The target is thiopurine S-methyltransferase from Crassostrea.

Target sequence: MLTRPGMRIFVPLCGKAVEMKWLLDHGHKVVGLEVAPVPCKAFFEENGIPYDVKDMAGIPGEKYESLDHNMIIYSCDFFRFTVDICGEFDGIWDSGGLNAMAVEDREAYIHVIRGLMGKGCINLTEFVNFDKSMTDEKSMTKEELEKAFGEGFTVEDVKKIEAPERFKSIGCDTLQLFAITKI

Starting binder sequence: MSEEFKKLEFERFKDILDEMEELLKNYGFEELRKELEEAKKNVGSKNWEDRLIDVVKNFREYVEENIDDEEGRRQFFFLMVRVVLLLDRYER

The two are predicted to dock like this:
């Protein structure tokens, strides 16, 4: 994903993810979305990044933006987020956001994500697949993702590994990484 | 990964443990509070990863036996996804 500096990268349901700081340090522009305001504020303060907060135009929420404009976190409803607010992205790092989504909400989630992907955008989506004692319906196959993203997108099953034994002790069966590309 | 990024990751593990405790507290459970607090204090110490796994296993088993409403199960699942992904990334 990180093939060149200056990429615009979206991190959905970001919390205080360390990945955002790493991406910033490597010259990227980073946009996160986190519904709760406390993690949004904490990210900037814990990383020593000077920032401003402004109300969003058009939808309820707040925009947390670094003074150098390279780091933005929108604190708003994910399902109201649109390309008109933030522009298109060159990359998405979806670390468990889609995975944690209730099955009935996944189509709407993917609709939002598709709308943010610019031409050639690479969406790295991480899945943790648990045994049935945890959940019956939280996995997605490559084929289900292809169907959900639809025409104009490709899905690559980049990596699917059996979980290490100690991860199995907490219910993890496999770890998966998909690369979803907009043609 | 630099020592600076390791320290940031330690804080994320502590955050997840706080959220696990808060989930149990919201349901009126104190059962794992001391165990979760001890795991939090030990993040970054010798063999802390194995101790974290033990606490997460106990948390999983406790929630599976005691919380059956949709919202609680959703929060539980999200925490489990996050802790697994963070552990996987840390160990690489």

All complexes described here are computed models, and the binding outcomes drawn from them are predictions rather than measurements.

The first round changes Arg73 to Lys in the binder's fourth helix, and the variant scores below the parent sequence, the best design so far. Neither side chain holds a steady contact with the target. Elsewhere, binder Arg60 loses its salt bridge to target Asp131, but the contacts offer no direct explanation.

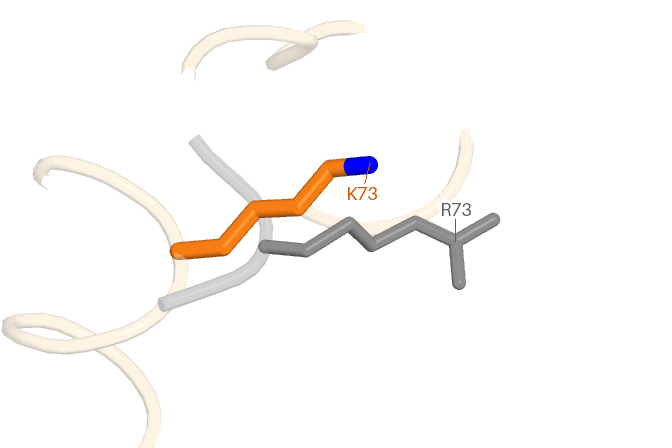
Arg73 to Lys, with no target residue near enough to draw; close-ups show the old side chain in gray, the new in orange and target residues in blue. Only one of the repeated predictions is pictured each time, with dashes for its possible hydrogen bonds; the text follows the consensus of the predictions, so the two can differ.

Arg74 to Phe, next along the helix, is predicted to be very harmful. The arginine has no steady partner, whereas the ring packs against target Ala100 and Met101. However, binder Phe77 loses target Thr135 and binder Val84 loses target Phe130, so the added packing may come at the expense of an existing fit.

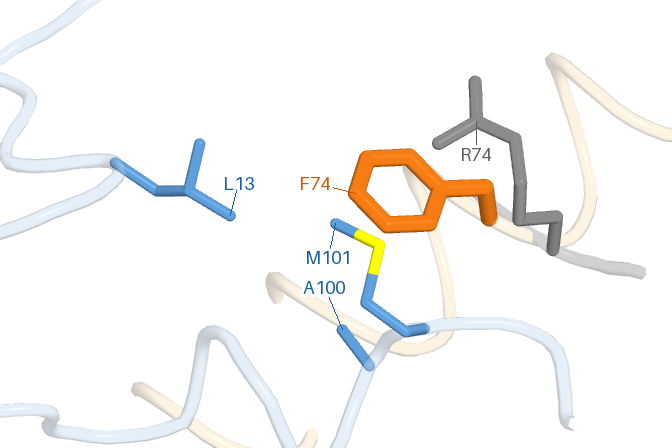
Arg74 to Phe, with target Leu13, Ala100 and Met101.

Changing Phe77 to Leu, also in the fourth helix, is predicted to be harmless but no better, so the phenylalanine stays. The ring lies against target Ala100, Phe130, Thr135 and Lys138, while leucine keeps only Thr135. New hydrogen bonds from binder Arg60 and Arg74 to the target backbone may offset the loss.

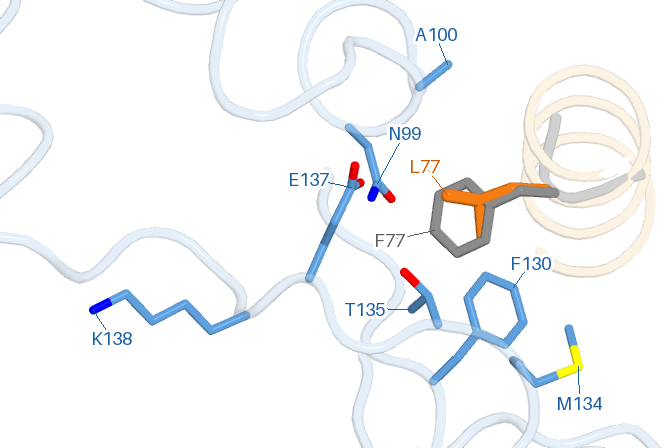
Phe77 to Leu, among target Ala100, Phe130, Thr135 and Lys138.

In the third helix, Val56 to Tyr scores far below the parent sequence. Valine rests against target Ile170, which tyrosine only grazes, and the binder's first helix loses contacts with target Lys16 and Val18. The large ring probably cannot fit where a compact hydrophobic group does.

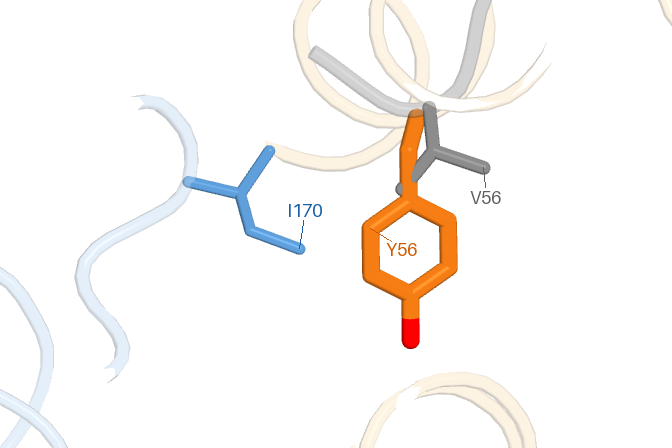
Val56 to Tyr, beside target Ile170.

The fifth round, Arg60 to Leu in the same helix, is predicted to do substantial harm. Arginine forms a salt bridge with target Asp131, hydrogen-bonds to Ser133 and packs against Met134 and Ile170. Leucine retains only Ile170, and the binder shifts on the target. This site appears to need both reach and a charged tip.

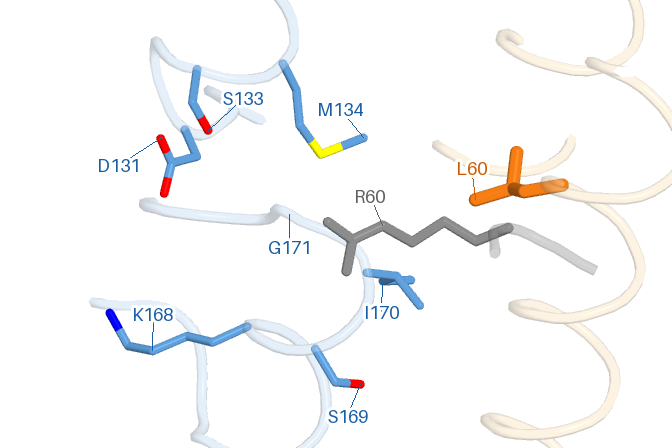
Arg60 to Leu, with target Asp131, Ser133, Met134 and Ile170.

Back in the fourth helix, Leu85 to Tyr scores well below the parent sequence. Leucine sits against the target's strand residues Ser95, Glu126 and Val128. Tyrosine gives up Ser95 and gains a hydrogen bond to the backbone of target Phe127, while binder Arg89 loses its salt bridge to target Glu126. The extra bulk may disturb that neighbor.

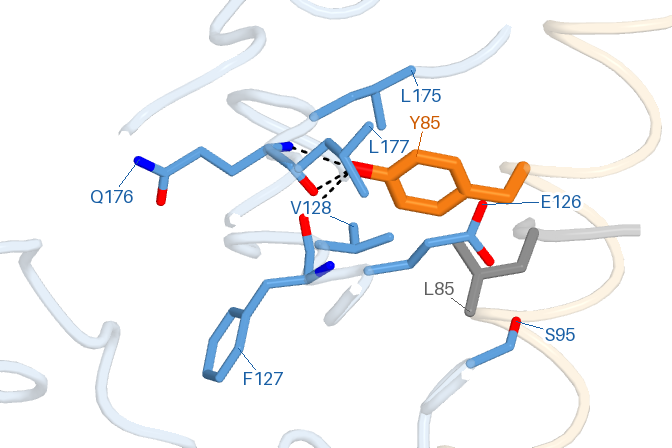
Leu85 to Tyr, with target Ser95, Glu126, Phe127 and Val128.

The substitution Arg89 to Ala, one turn further on, is predicted to be severely harmful. Arginine pairs with the target's acidic Glu19 and Glu126 and hydrogen-bonds to Ser95. Alanine makes no steady contact and the binder changes position, suggesting that this polar network anchors it.

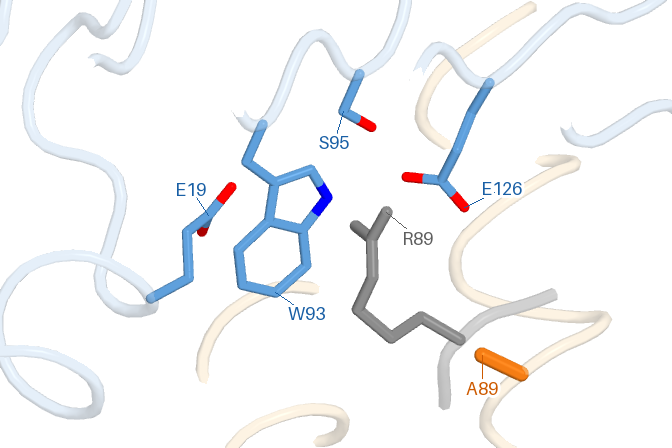
Arg89 to Ala, with target Glu19, Trp93, Ser95 and Glu126.

Arg89 to Tyr likewise scores far below the parent sequence. Though large and able to hydrogen-bond, tyrosine finds no lasting partner in place of the salt bridges. Together, the two substitutions suggest that the target's glutamates call for positive charge and that size alone is insufficient.

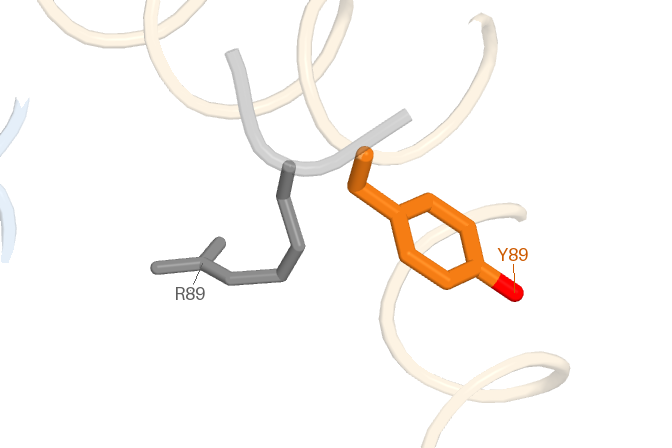
Arg89 to Tyr, with the old binder laid onto the new pose and no target residue near enough to draw.

Round nine changes Arg12 to Thr in the first helix, and the variant scores above the parent sequence and replaces it. Arginine forms a salt bridge with target Glu46 and a hydrogen bond to the backbone of Lys16, but also brings its positive charge close to that lysine's. Threonine just brushes target Lys16 and Val18. Relief from repulsion plausibly outweighs the lost bonds.

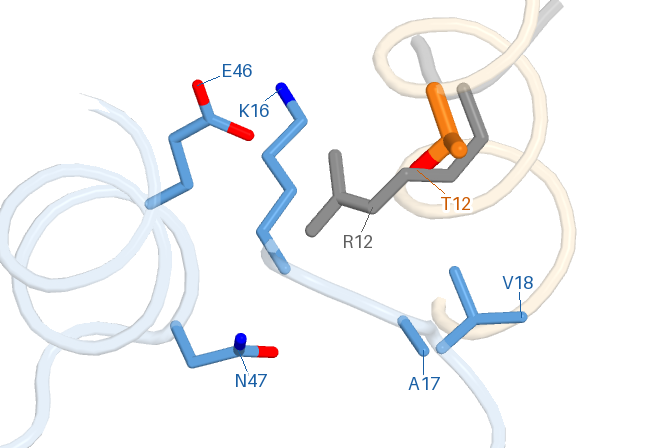
Arg12 to Thr, with target Lys16, Val18 and Glu46.

On this Thr12 background, Met80 to Ala in the fourth helix is predicted to be very harmful. Methionine packs against target Phe130, and with alanine the binder has no reliable modeled placement. New contacts therefore cannot be read, but the long nonpolar side chain seems important for seating the helix.

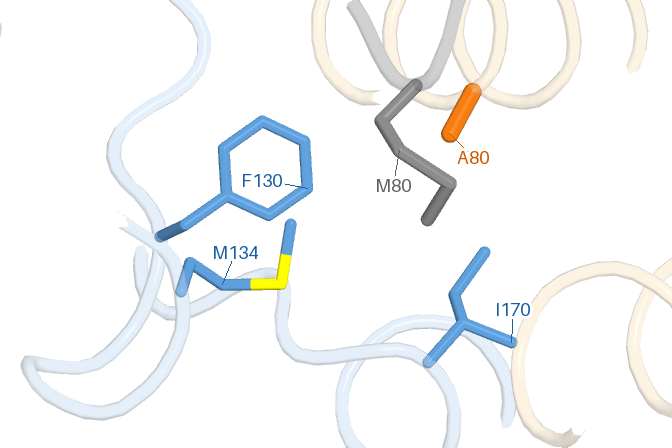
Met80 to Ala, with the variant laid onto the earlier pose near target Phe130, Met134 and Ile170.

Near the end of that helix, Glu91 to Leu scores level with the parent sequence and is not kept. Glutamate forms a salt bridge with target Arg166 and touches Phe167, while leucine packs against both. Nonpolar contact apparently makes up for the ion pair.

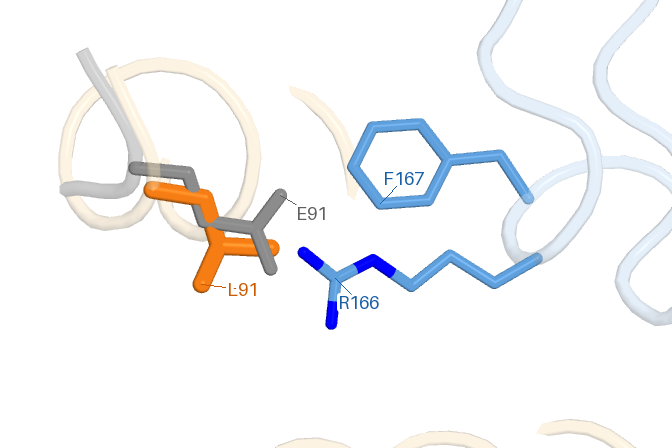
Glu91 to Leu, beside target Arg166 and Phe167.

The following round changes Leu85 to Trp, which is predicted to be strongly harmful. Tryptophan keeps target Glu126, reaches Leu175 and Gln176, and hydrogen-bonds to the backbone of Phe127, but leaves Ser95 and Val128. Binder Arg89 also loses its hydrogen bond to target Ser95. As with tyrosine, a bulky ring seems to unsettle the neighboring polar network.

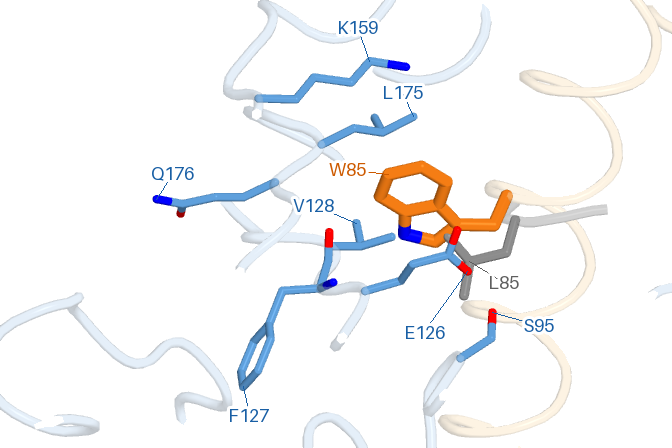
Leu85 to Trp, with target Ser95, Glu126, Phe127, Val128, Leu175 and Gln176.

At the adjacent position, Val84 to Ala scores below the parent sequence. Valine nestles among target Val128, Phe130, Phe167 and Cys172, whereas alanine reaches only Val128. The smaller side chain probably leaves this hydrophobic hollow underfilled.

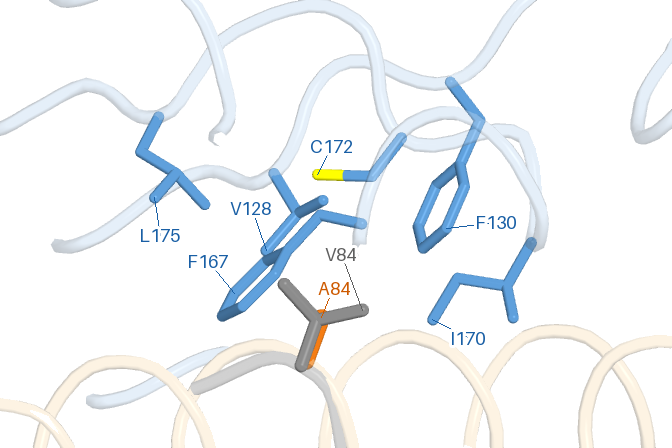
Val84 to Ala, among target Val128, Phe130, Phe167 and Cys172.

Early in the first helix, Glu4 to Gly is predicted to cause considerable harm. Glutamate only skims target Lys21 and glycine has no steady contact, so the local contacts explain little. Glycine favors helices poorly and may loosen this part of the binder.

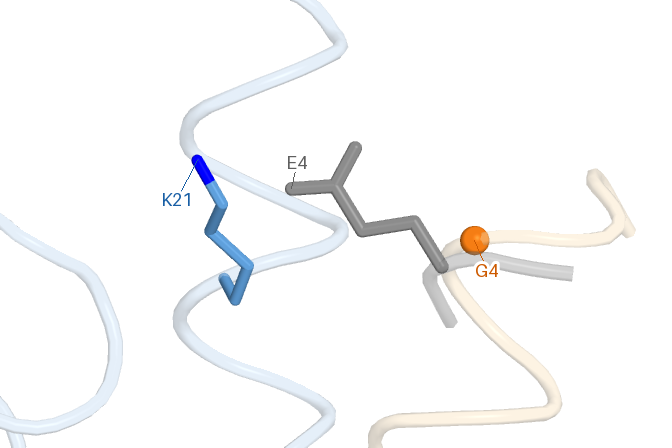
Glu4 to Gly, near target Lys21.

One turn along, the substitution Leu8 to Phe scores above the parent sequence and is carried forward. Leucine touches target Lys21 and Asn47. Phenylalanine keeps both and adds Lys16, Val18, Phe43 and Glu46, while binder Thr12 and Leu86 settle against target Val18. Here the ring appears to fill available space.

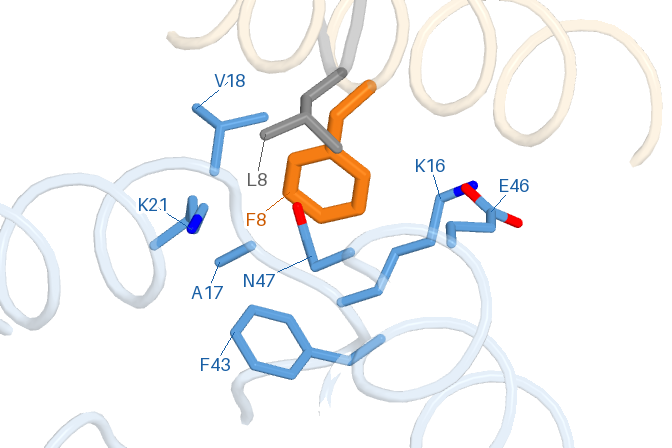
Leu8 to Phe, with target Lys16, Val18, Lys21, Phe43, Glu46 and Asn47.

The best design overall combines Arg12 to Thr with Leu8 to Phe. It scores far above the starting binder, and its interface is predicted with confidence.

Final binder sequence: MSEEFKKFEFETFKDILDEMEELLKNYGFEELRKELEEAKKNVGSKNWEDRLIDVVKNFREYVEENIDDEEGRRQFFFLMVRVVLLLDRYER

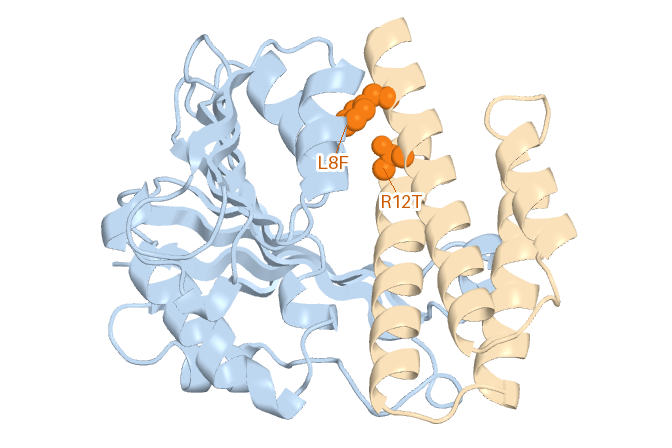
The final complex, with the target in pale blue, the binder in pale orange and the substituted Phe8 and Thr12 side chains as orange spheres.

Against this target, the predictions favor closely fitted hydrophobic residues flanked by well-placed arginines. Binder Met80 and Val84 supply nonpolar bulk near target Phe130, while Val56 and Leu85 suit aliphatic side chains of modest size. Binder Arg60 supplies positive charge to target Asp131, and Arg89 to target Glu19 and Glu126. In the first helix, the models prefer an aromatic ring at position 8 and a small, uncharged residue at position 12, beside target Lys16. Positions 77 and 91 each tolerate leucine.

The predictions argue against aromatic rings at binder positions 56, 74 and 85, alanine at 80 or 84, and loss of either anchoring arginine. They also disfavor glycine at position 4 and lysine at 73, although neither position makes much contact with the target.